Nanobody design against Aspergillus cell wall mannoprotein 1

The nanobody covered a mostly helical surface on cell wall mannoprotein 1 from Aspergillus subgenus Circumdati, where two stretches distant in sequence presented aliphatic side chains among small and polar ones. All structures and outcomes here were computed rather than measured, so every statement about binding is a prediction drawn from a modeled interface.

Target sequence, possibly one domain of the protein: MLAKHVLAVLLSVGASAIPFDKRDASAVLADFNTLSTDLSALGSAISSFDGTLNGALGVQQKEGQVETALKQTVSDVKASTAFSAADSTSVTNAVTGLEPSIVNVLNDLVSKKSGFDSVGVTSIVVSDLNSLHDLTGQLSTELQSKVTSGDASTISDEAARLDAEYKKAIAAYS

Starting nanobody: QVQLQESGGGLVQPGGSLRLSCAASGTTSRIEWVGWYRQAPGKERELVASISEKDITDYAESVEGRFTISRDNVKNTLYLQMNSLKPEDTAMYYCRDFATNSWGQGTQVTVSS

Modelled complex:
């Protein structure tokens, strides 16, 4: 009886009285799951790119989904308070786990450069690389301010490796 | 952001022609990779034609040979020349900028006797 009444009152009050604009680790971890899925879809689209304009459009659509997921993740990390030690570990494992997928996407974009060039979309690929580079850097910076100092060092090391990979890919398109 | 405005739709008889225009504006309004979509009643929006920065074009099979996409970089305007129109071409036609994922409001094309 008391648990039912307390639950009903809390749901009622929560809807109207309490300003709430923070995010927690569970939202950020869900964002990383979306990023992982979207990076995989982008990687598959690049790998299967057939050298046609329609094939390039398929790649651009998946890249747009990765950008959207990155922006959402940056926003949710910004809105989070500092993570507990356990949540810091979980978030750090999630972001470092994305590194192979990001590197594969960058390498595949470079290997497909002649195909993108032949259909006249390399300026858009460079713009996409710069956007992904910037968003990845923003995410790393925001995470470093929310995780433990040991985890911040791990994320900083990953950021340095990814920065080098982005610069290499951008240079290959110059 | 780019803002897109279609024009040139209307009522036309089978076998007739129309030329659609899509004017682009905004602070960074150069159109580079753009296309035309259409949506017939009860159907999903489908890509009709696209053009890249190098003027490489692609067409849906149903319109190839009848429709021509082109671009005027001085006017920053995308065109769709539609010849030999059929009742099946009746749809709302939209332009899209692929770099910014921006859409126009659409222009109606109706092909009927």
């Amino acid at each position: 009886m008391l648990a039912k009444h307390v639950l009903a009152v809390l749901l009622s009050v929560g809807a109207s009285a309490i300003p709430f604009d923070k995010r927690d680790a569970s939202a950020v971890l869900a964002d990383f799951n979306t990023l992982s899925t979207d990076l995989s879809a982008l990687g598959s689209a690049i790998s299967s790119f057939d050298g046609t304009l329609n094939g390039a459009l398929g790649v651009q659509q998946k890249e747009g989904q990765v950008e959207t997921a990155l922006k959402q993740t940056v926003s949710d990390v910004k809105a989070s308070t500092a993570f507990s030690a356990a949540d810091s570990t979980s978030v750090t494992n999630a972001v470092t786990g994305l590194e192979p997928s990001i590197v594969n996407v960058l390498n595949d974009l470079v290997s497909k450069k002649s195909g993108f060039d032949s259909v006249g979309v390399t300026s858009i690929v460079v713009s996409d690389l710069n956007s992904l580079h910037d968003l990845t850097g923003q995410l790393s910076t925001e995470l470093q301010s929310k995780v433990t100092s040991g985890d911040a060092s791990t994320i900083s090391d990953e950021a340095a490796r990814l920065d080098a990979e982005y610069k290499k890919a951008i240079a290959a398109y110059s | 952001q780019v803002q897109l405005q279609e024009s040139g739709g209307g009522l036309v008889q089978p076998g007739g022609s129309l030329r659609l225009s899509c004017a682009a504006s905004g602070t960074t309004s150069r159109i580079e990779w753009v296309g035309w979509y259409r949506q017939a009643p009860g159907k999903e929006r489908e890509l009709v034609a696209s053009i890249s920065e190098k003027d490489i074009t692609d067409y849906a099979e149903s319109v190839e040979g009848r429709f021509t996409i082109s671009r005027d970089n001085v006017k920053n305007t995308l065109y769709l020349q539609m010849n030999s129109l059929k009742p099946e071409d009746t749809a709302m036609y939209y332009c899209r900028d692929f770099a910014t994922n921006s859409w126009g409001q659409g222009t109606q094309v109706t092909v009927s006797s």

Numbering runs sequentially along each chain and follows no antibody scheme. On the target, one stretch ran from Thr52 to Gln61 and the other from Asp117 to Ser127, with Thr52 and Gly120 in loops. The starting binder laid CDR1 across both, set CDR2 against the target's Leu53 and the turn at Gly120, and reached Leu57 with CDR3. Each mutant was made from the best design so far, the incumbent, and compared with it.

I56V was favored by the calculation and became the incumbent. The binder's Ile56, in CDR2, had packed against the target's Val119, and valine did the same with one carbon fewer. The extra carbon was apparently unnecessary, though the contacts did not explain the gain.

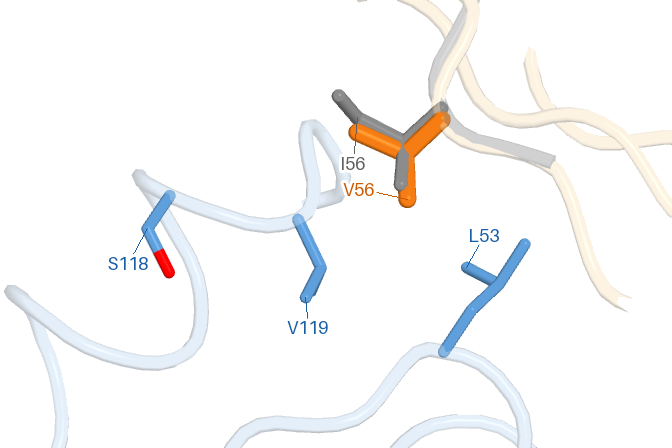
I56V beside target Leu53, Ser118 and Val119, with the old side chain gray, the new one orange and target residues blue. Throughout, dashed lines are the polar contacts of just the one model drawn; the text counts only contacts that most of the models share.

S52D/E53M/D58A was strongly disfavored, and no reliable complex was predicted. All three mutations fell in CDR2. The binder's Ser52 had nestled against the target's Leu53 and Gly120 while hydrogen bonding to the Val119 backbone. Its Glu53 had bonded to the target's Ser123 and, backbone to backbone, to Gly120, and its Asp58 had rested on target Leu53. Aspartate cannot donate a hydrogen bond as serine does, and methionine is a poor partner for a hydroxyl, but no single mutation could be blamed.

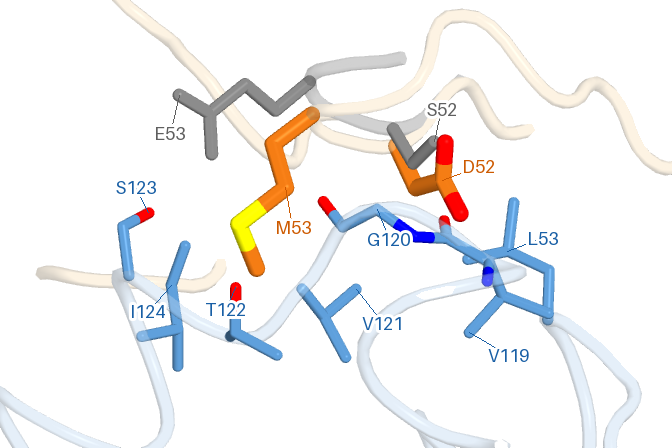
S52D and E53M laid onto the earlier pose, with target Leu53 and Val119 through Ile124.

F98N was disfavored by the calculation. In CDR3, asparagine kept both of Phe98's interactions, packing on the target's Leu57 and a backbone hydrogen bond to Gln60. The difference probably lay in the quality of the packing, since a small polar amide covers a leucine less well than a broad ring.

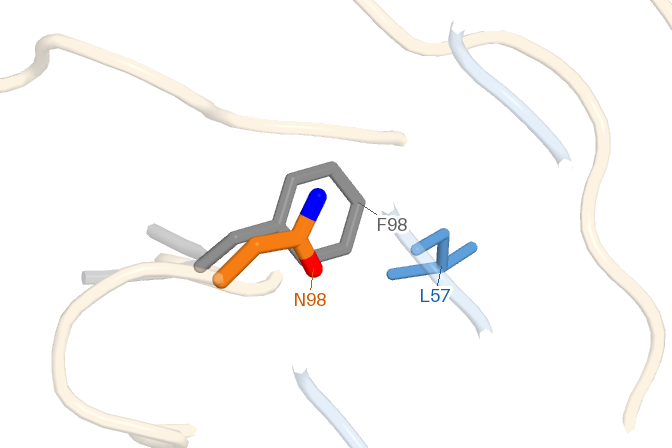
F98N beside target Leu57.

The calculation favored E32R/D58E, and both mutations were carried forward. In CDR1, Glu32 had only hydrogen bonded to the target's Ser123. Arginine kept that bond, added one to the same residue's backbone and packed against Ile124, although the binder's Ala99 lost its hold there. In CDR2, Glu58 retained the aspartate's packing on target Leu53, extended it to Asn54, and hydrogen bonded to both backbones and the Asn54 side chain. Longer side chains seemed to reach more partners at both sites, but their shares of the gain were not separated.

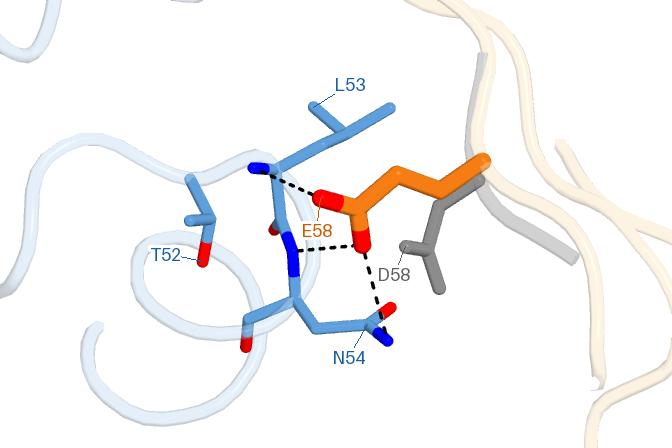
D58E beside target Thr52, Leu53 and Asn54.

W33M was strongly disfavored. The binder's Trp33, in CDR1, had bridged both stretches, touching the target's Leu53, Ala56, Leu57, Gln60, Val121 and Ile124. Methionine lost Ala56 and Gln60, and the backbone bond from the binder's Glu53 to target Gly120 disappeared. New packing of binder Glu58 on Thr52 and Ala99 on Ile124 did not compensate. The thin, flexible chain may have let the binder settle differently.

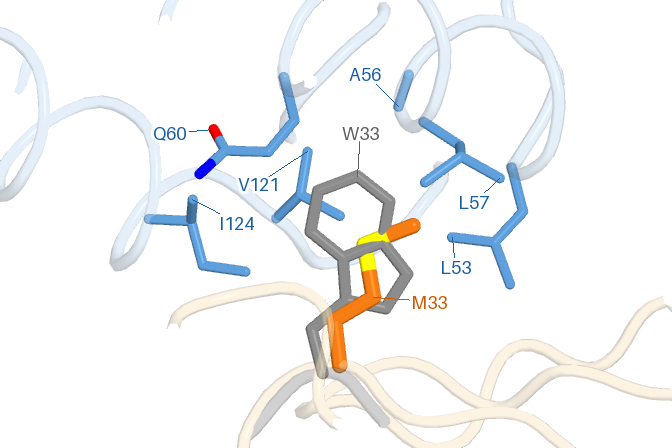
W33M among target Leu53, Ala56, Leu57, Gln60, Val121 and Ile124.

F98L/A99L, in CDR3, was also disfavored by a wide margin. Leu98 stayed on the target's Leu57 but lost the backbone bond to Gln60, while Leu99 packed on Gln60 and Ile124, which alanine had only grazed. Elsewhere, the binder's Arg32 left Ile124, its Glu53 lost the Gly120 bond, and its Glu58 lost the bond to the Asn54 side chain. Local filling appeared to come at a cost to the other loops.

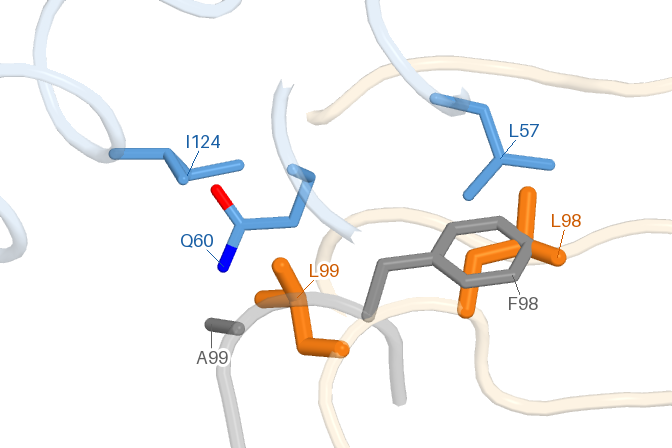
F98L and A99L beside target Leu57, Gln60 and Ile124.

R32Y/F98T was heavily disfavored, leaving no trustworthy pose. It replaced the arginine that engaged the target's Ser123 and Ile124 with a rigid ring, and the ring over target Leu57 with a short, partly polar side chain. Either change could have loosened the interface.

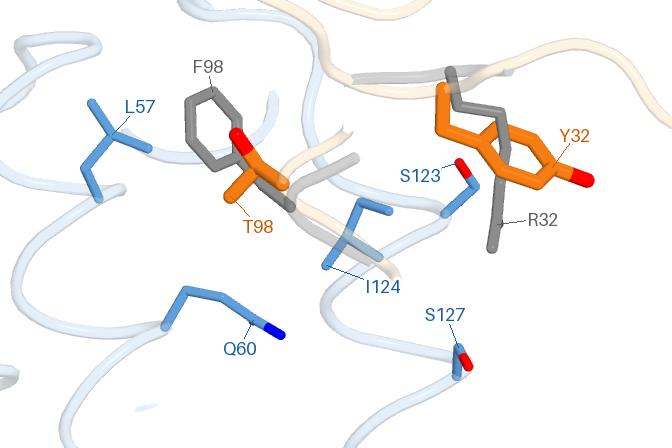
R32Y and F98T with target Leu57, Gln60, Ser123, Ile124 and Ser127.

W33L/K54G/A99I was favored by the calculation and became the new incumbent. Leu33 covered less than tryptophan but kept the target's Leu57, Gln60 and Ile124, and Ile99 packed on the latter two, where alanine had hardly reached. In CDR2, Lys54 had formed a salt bridge and a hydrogen bond with the target's Asp117 and leaned on Gly120. Glycine gave these up and bonded backbone to backbone with Gly120, as the binder's Glu53 lost its equivalent bond. Binder Phe98 also lost its backbone bond to Gln60. The smaller residue at 33 and larger one at 99 may have complemented each other, but only the combination earned the credit.

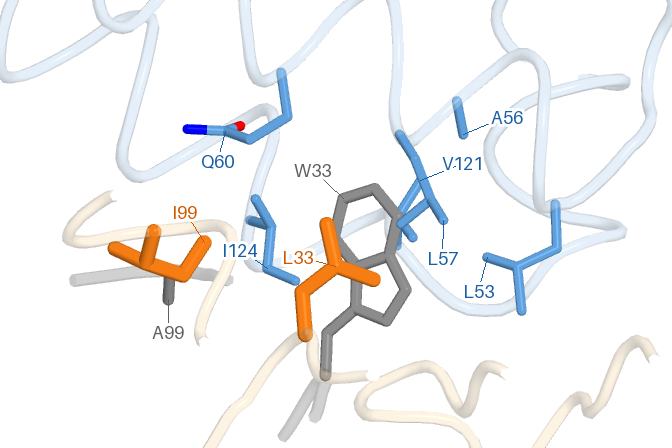
W33L and A99I among target Leu53, Ala56, Leu57, Gln60, Val121 and Ile124.

V56S/T57S/F98R was strongly disfavored and gave no dependable complex. The binder's Val56 had packed on the target's Val119, its Thr57 had brushed Leu53, and its Phe98 now lay on Leu57 and Gln61. Putting a hydroxyl and a charge against aliphatic side chains plausibly removed too much nonpolar contact.

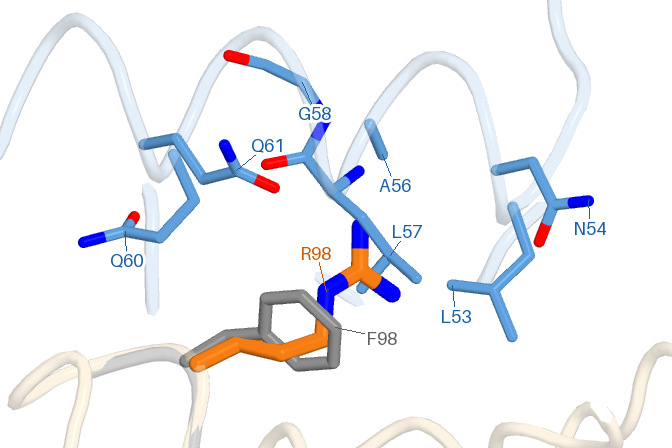
F98R laid onto the earlier pose, with target Leu53, Asn54, Ala56, Leu57, Gly58, Gln60 and Gln61.

F98H was neither favored nor disfavored, so the incumbent kept phenylalanine. Histidine still packed on the target's Leu57, though no longer on Gln61. Given the earlier asparagine result, this suggested that a flat ring over Leu57 mattered more than a wholly nonpolar side chain.

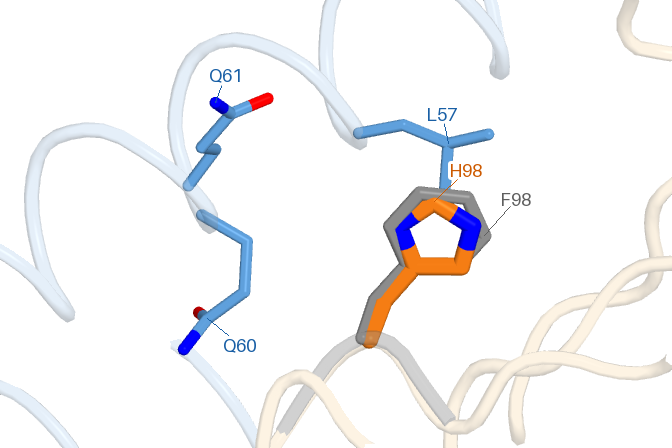
F98H beside target Leu57, Gln60 and Gln61.

The calculation strongly disfavored G54N. The binder's new asparagine packed against the target's Gly120, but the bond between their backbones was gone. Glycine's conformational freedom probably allowed that bond. Lysine had been tolerated here earlier, but in designs where the neighboring Glu53 supplied the link to Gly120.

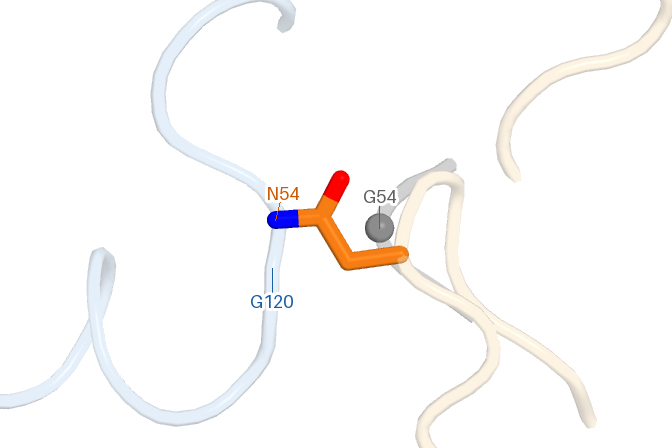
G54N beside target Gly120.

R32L/V34P/G54K was disfavored by a large margin. In the incumbent, Arg32 hydrogen bonded to the target's Ser123 and Ser127 and packed on Ile124, whereas leucine made no persistent contact. The binder's Leu33 lost Ile124 as well. Restored Lys54 touched Gly120 without the backbone bond and did not recover the Asp117 salt bridge. Neither valine nor proline at binder position 34 held the target, though proline may have distorted the end of CDR1.

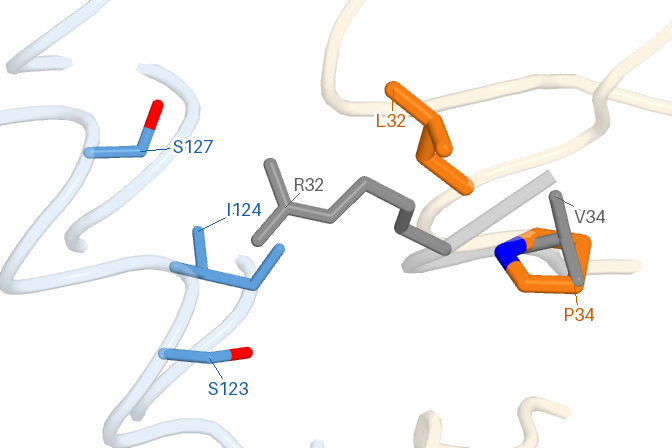
R32L and V34P with target Ser123, Ile124 and Ser127.

G54D/E58D/F98Y was likewise strongly disfavored. The binder's Asp54 traded the backbone bond to target Gly120 for simple packing, as asparagine had. Asp58 still touched the target's Leu53 but lost all the glutamate's hydrogen bonds, presumably being too short. Tyr98 kept Leu57 without Gln61, and binder Ile99 slipped off Gln60. With so many losses together, the mutant said little about tyrosine itself.

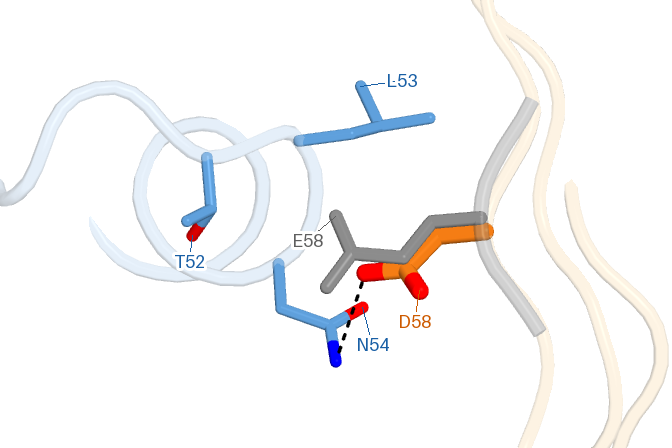
E58D beside target Thr52, Leu53 and Asn54.

R32I/I51W/R96Y was sharply disfavored by the calculation. Ile32 packed on the target's Ile124 but could not bond to the serines. In CDR3, Arg96 had hydrogen bonded to and packed on target Gln61, which tyrosine only skimmed. Trp51 in CDR2 remained as marginal to target Leu53 as isoleucine had been. The binder's Val56 gained contact with that leucine, but its Glu53 lost Ser123, Gly54 lost the Gly120 bond, and Ile99 lost Gln60. Added hydrophobic bulk seemed a poor exchange for the polar network.

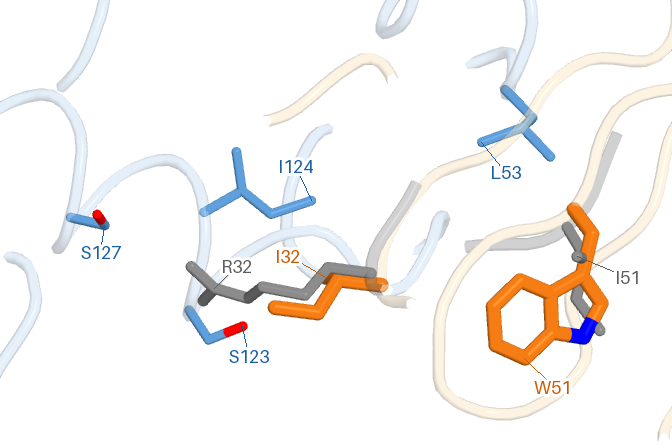
R32I and I51W with target Leu53, Ser123, Ile124 and Ser127.

S52K/G54V was strongly disfavored, with no credible pose. The binder's Ser52 and Gly54 had hydrogen bonded to the target backbone at Val119 and Gly120, respectively. A long lysine and a branched valine probably left CDR2 too bulky to approach that turn.

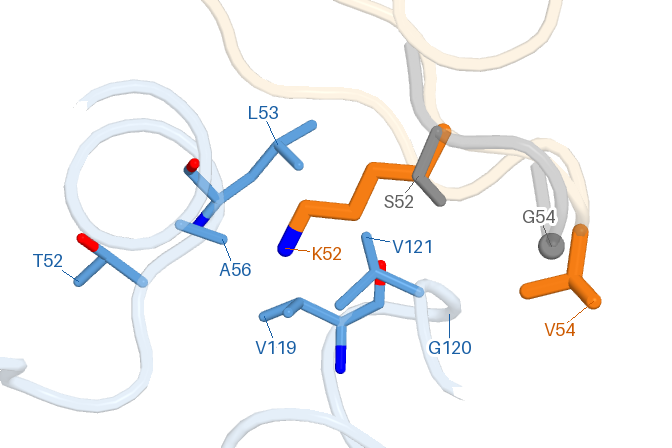
S52K and G54V laid onto the earlier pose, with target Thr52, Leu53, Ala56, Val119, Gly120 and Val121.

The calculation heavily disfavored L33A, and again no reliable complex emerged. This mutation alone removed most of the side chain that spanned the target's Leu57, Gln60 and Ile124. A methyl group was probably too small to bridge the helices.

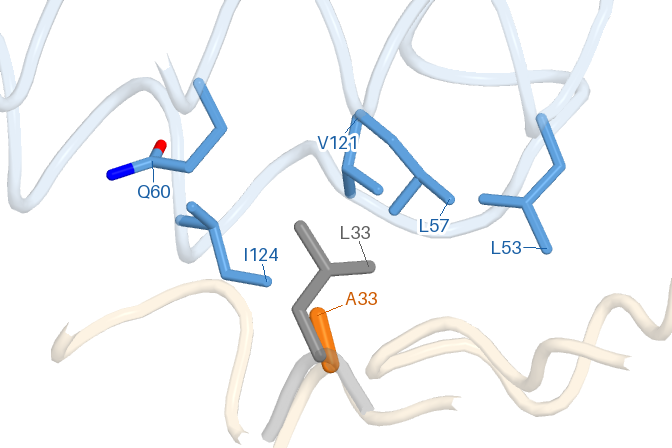
L33A laid onto the earlier pose, with target Leu53, Leu57, Gln60, Val121 and Ile124.

L33S/E53I was also strongly disfavored and could not be placed with confidence. Serine put a small polar group into the same largely nonpolar site, and isoleucine removed the binder carboxylate that bonded to the target's Ser123. Judging from alanine, the change at 33 may have sufficed.

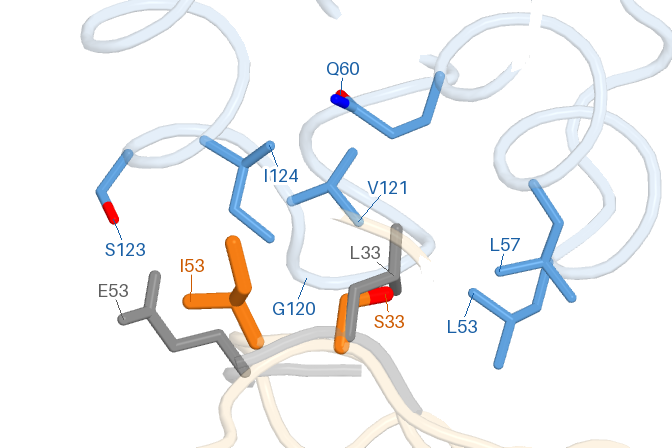
L33S and E53I laid onto the earlier pose, with target Leu53, Leu57, Gln60, Gly120, Val121, Ser123 and Ile124.

L33V was disfavored by a wide margin. Valine packed on the target's Val121 and Ile124 but lost Leu57 and Gln60, and the binder's Arg32 came away from Ser123 and Ile124. Binder Glu53 regained its backbone bond to Gly120 and Glu58 touched Thr52, without making up the loss. Reach seemed to matter at position 33, since tryptophan and leucine both contacted Gln60 while methionine and valine did not.

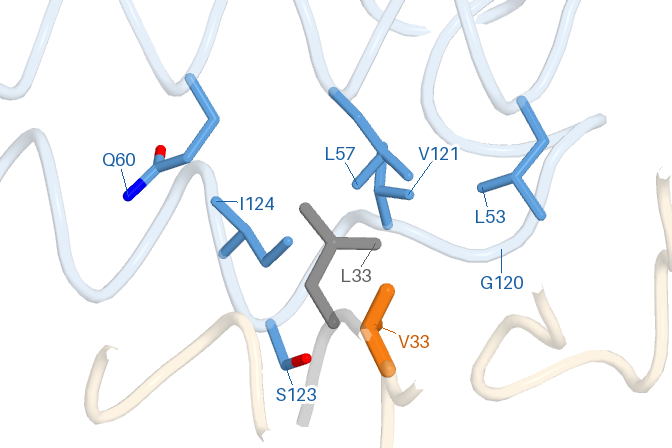
L33V among target Leu53, Leu57, Gln60, Gly120, Val121, Ser123 and Ile124.

The best design overall carried E32R/W33L/K54G/I56V/D58E/A99I. The calculation favored it far above the starting nanobody and modeled its interface with confidence.

Final nanobody: QVQLQESGGGLVQPGGSLRLSCAASGTTSRIRLVGWYRQAPGKERELVASISEGDVTEYAESVEGRFTISRDNVKNTLYLQMNSLKPEDTAMYYCRDFITNSWGQGTQVTVSS

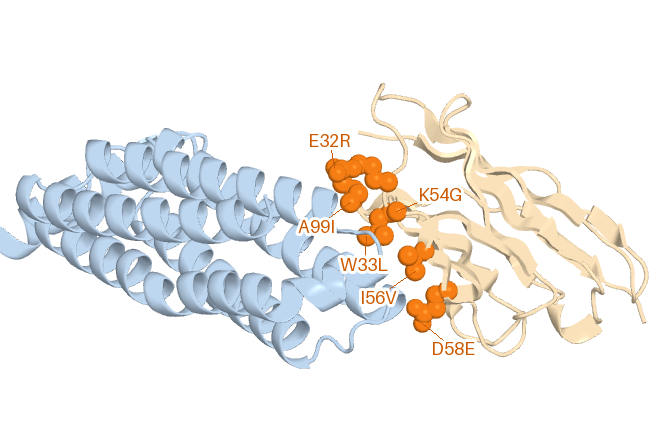
The whole final complex, with the target pale blue, the binder pale orange and side chains that differ from the start as orange spheres.

On this target, the predictions favored a nonpolar center bordered by hydrogen bonds. The center was the target's Leu57, Gln60 and Ile124, covered by leucine at binder position 33, paired with isoleucine at 99, and by a phenylalanine or histidine ring at 98 over Leu57. Around the target's Val119 and Gly120, the preferred residues were small: serine at binder position 52, valine at 56 and, in the final arrangement, glycine at 54. The border took long polar side chains, with binder Arg32 reaching Ser123 and Ser127, Glu53 reaching Ser123, Arg96 reaching Gln61, and Glu58 joining Ser50 at the target's Leu53 and Asn54. The salt bridge to Asp117 was dispensable.

The predictions argued most directly against shortening the binder's Leu33, putting a small amide at 98, or giving Gly54 a side chain that cost the Gly120 backbone bond. Less directly, because the evidence came from combined mutations, they argued against charge or bulk at 52, shortening Glu58, and exchanging the border arginines for hydrophobic residues.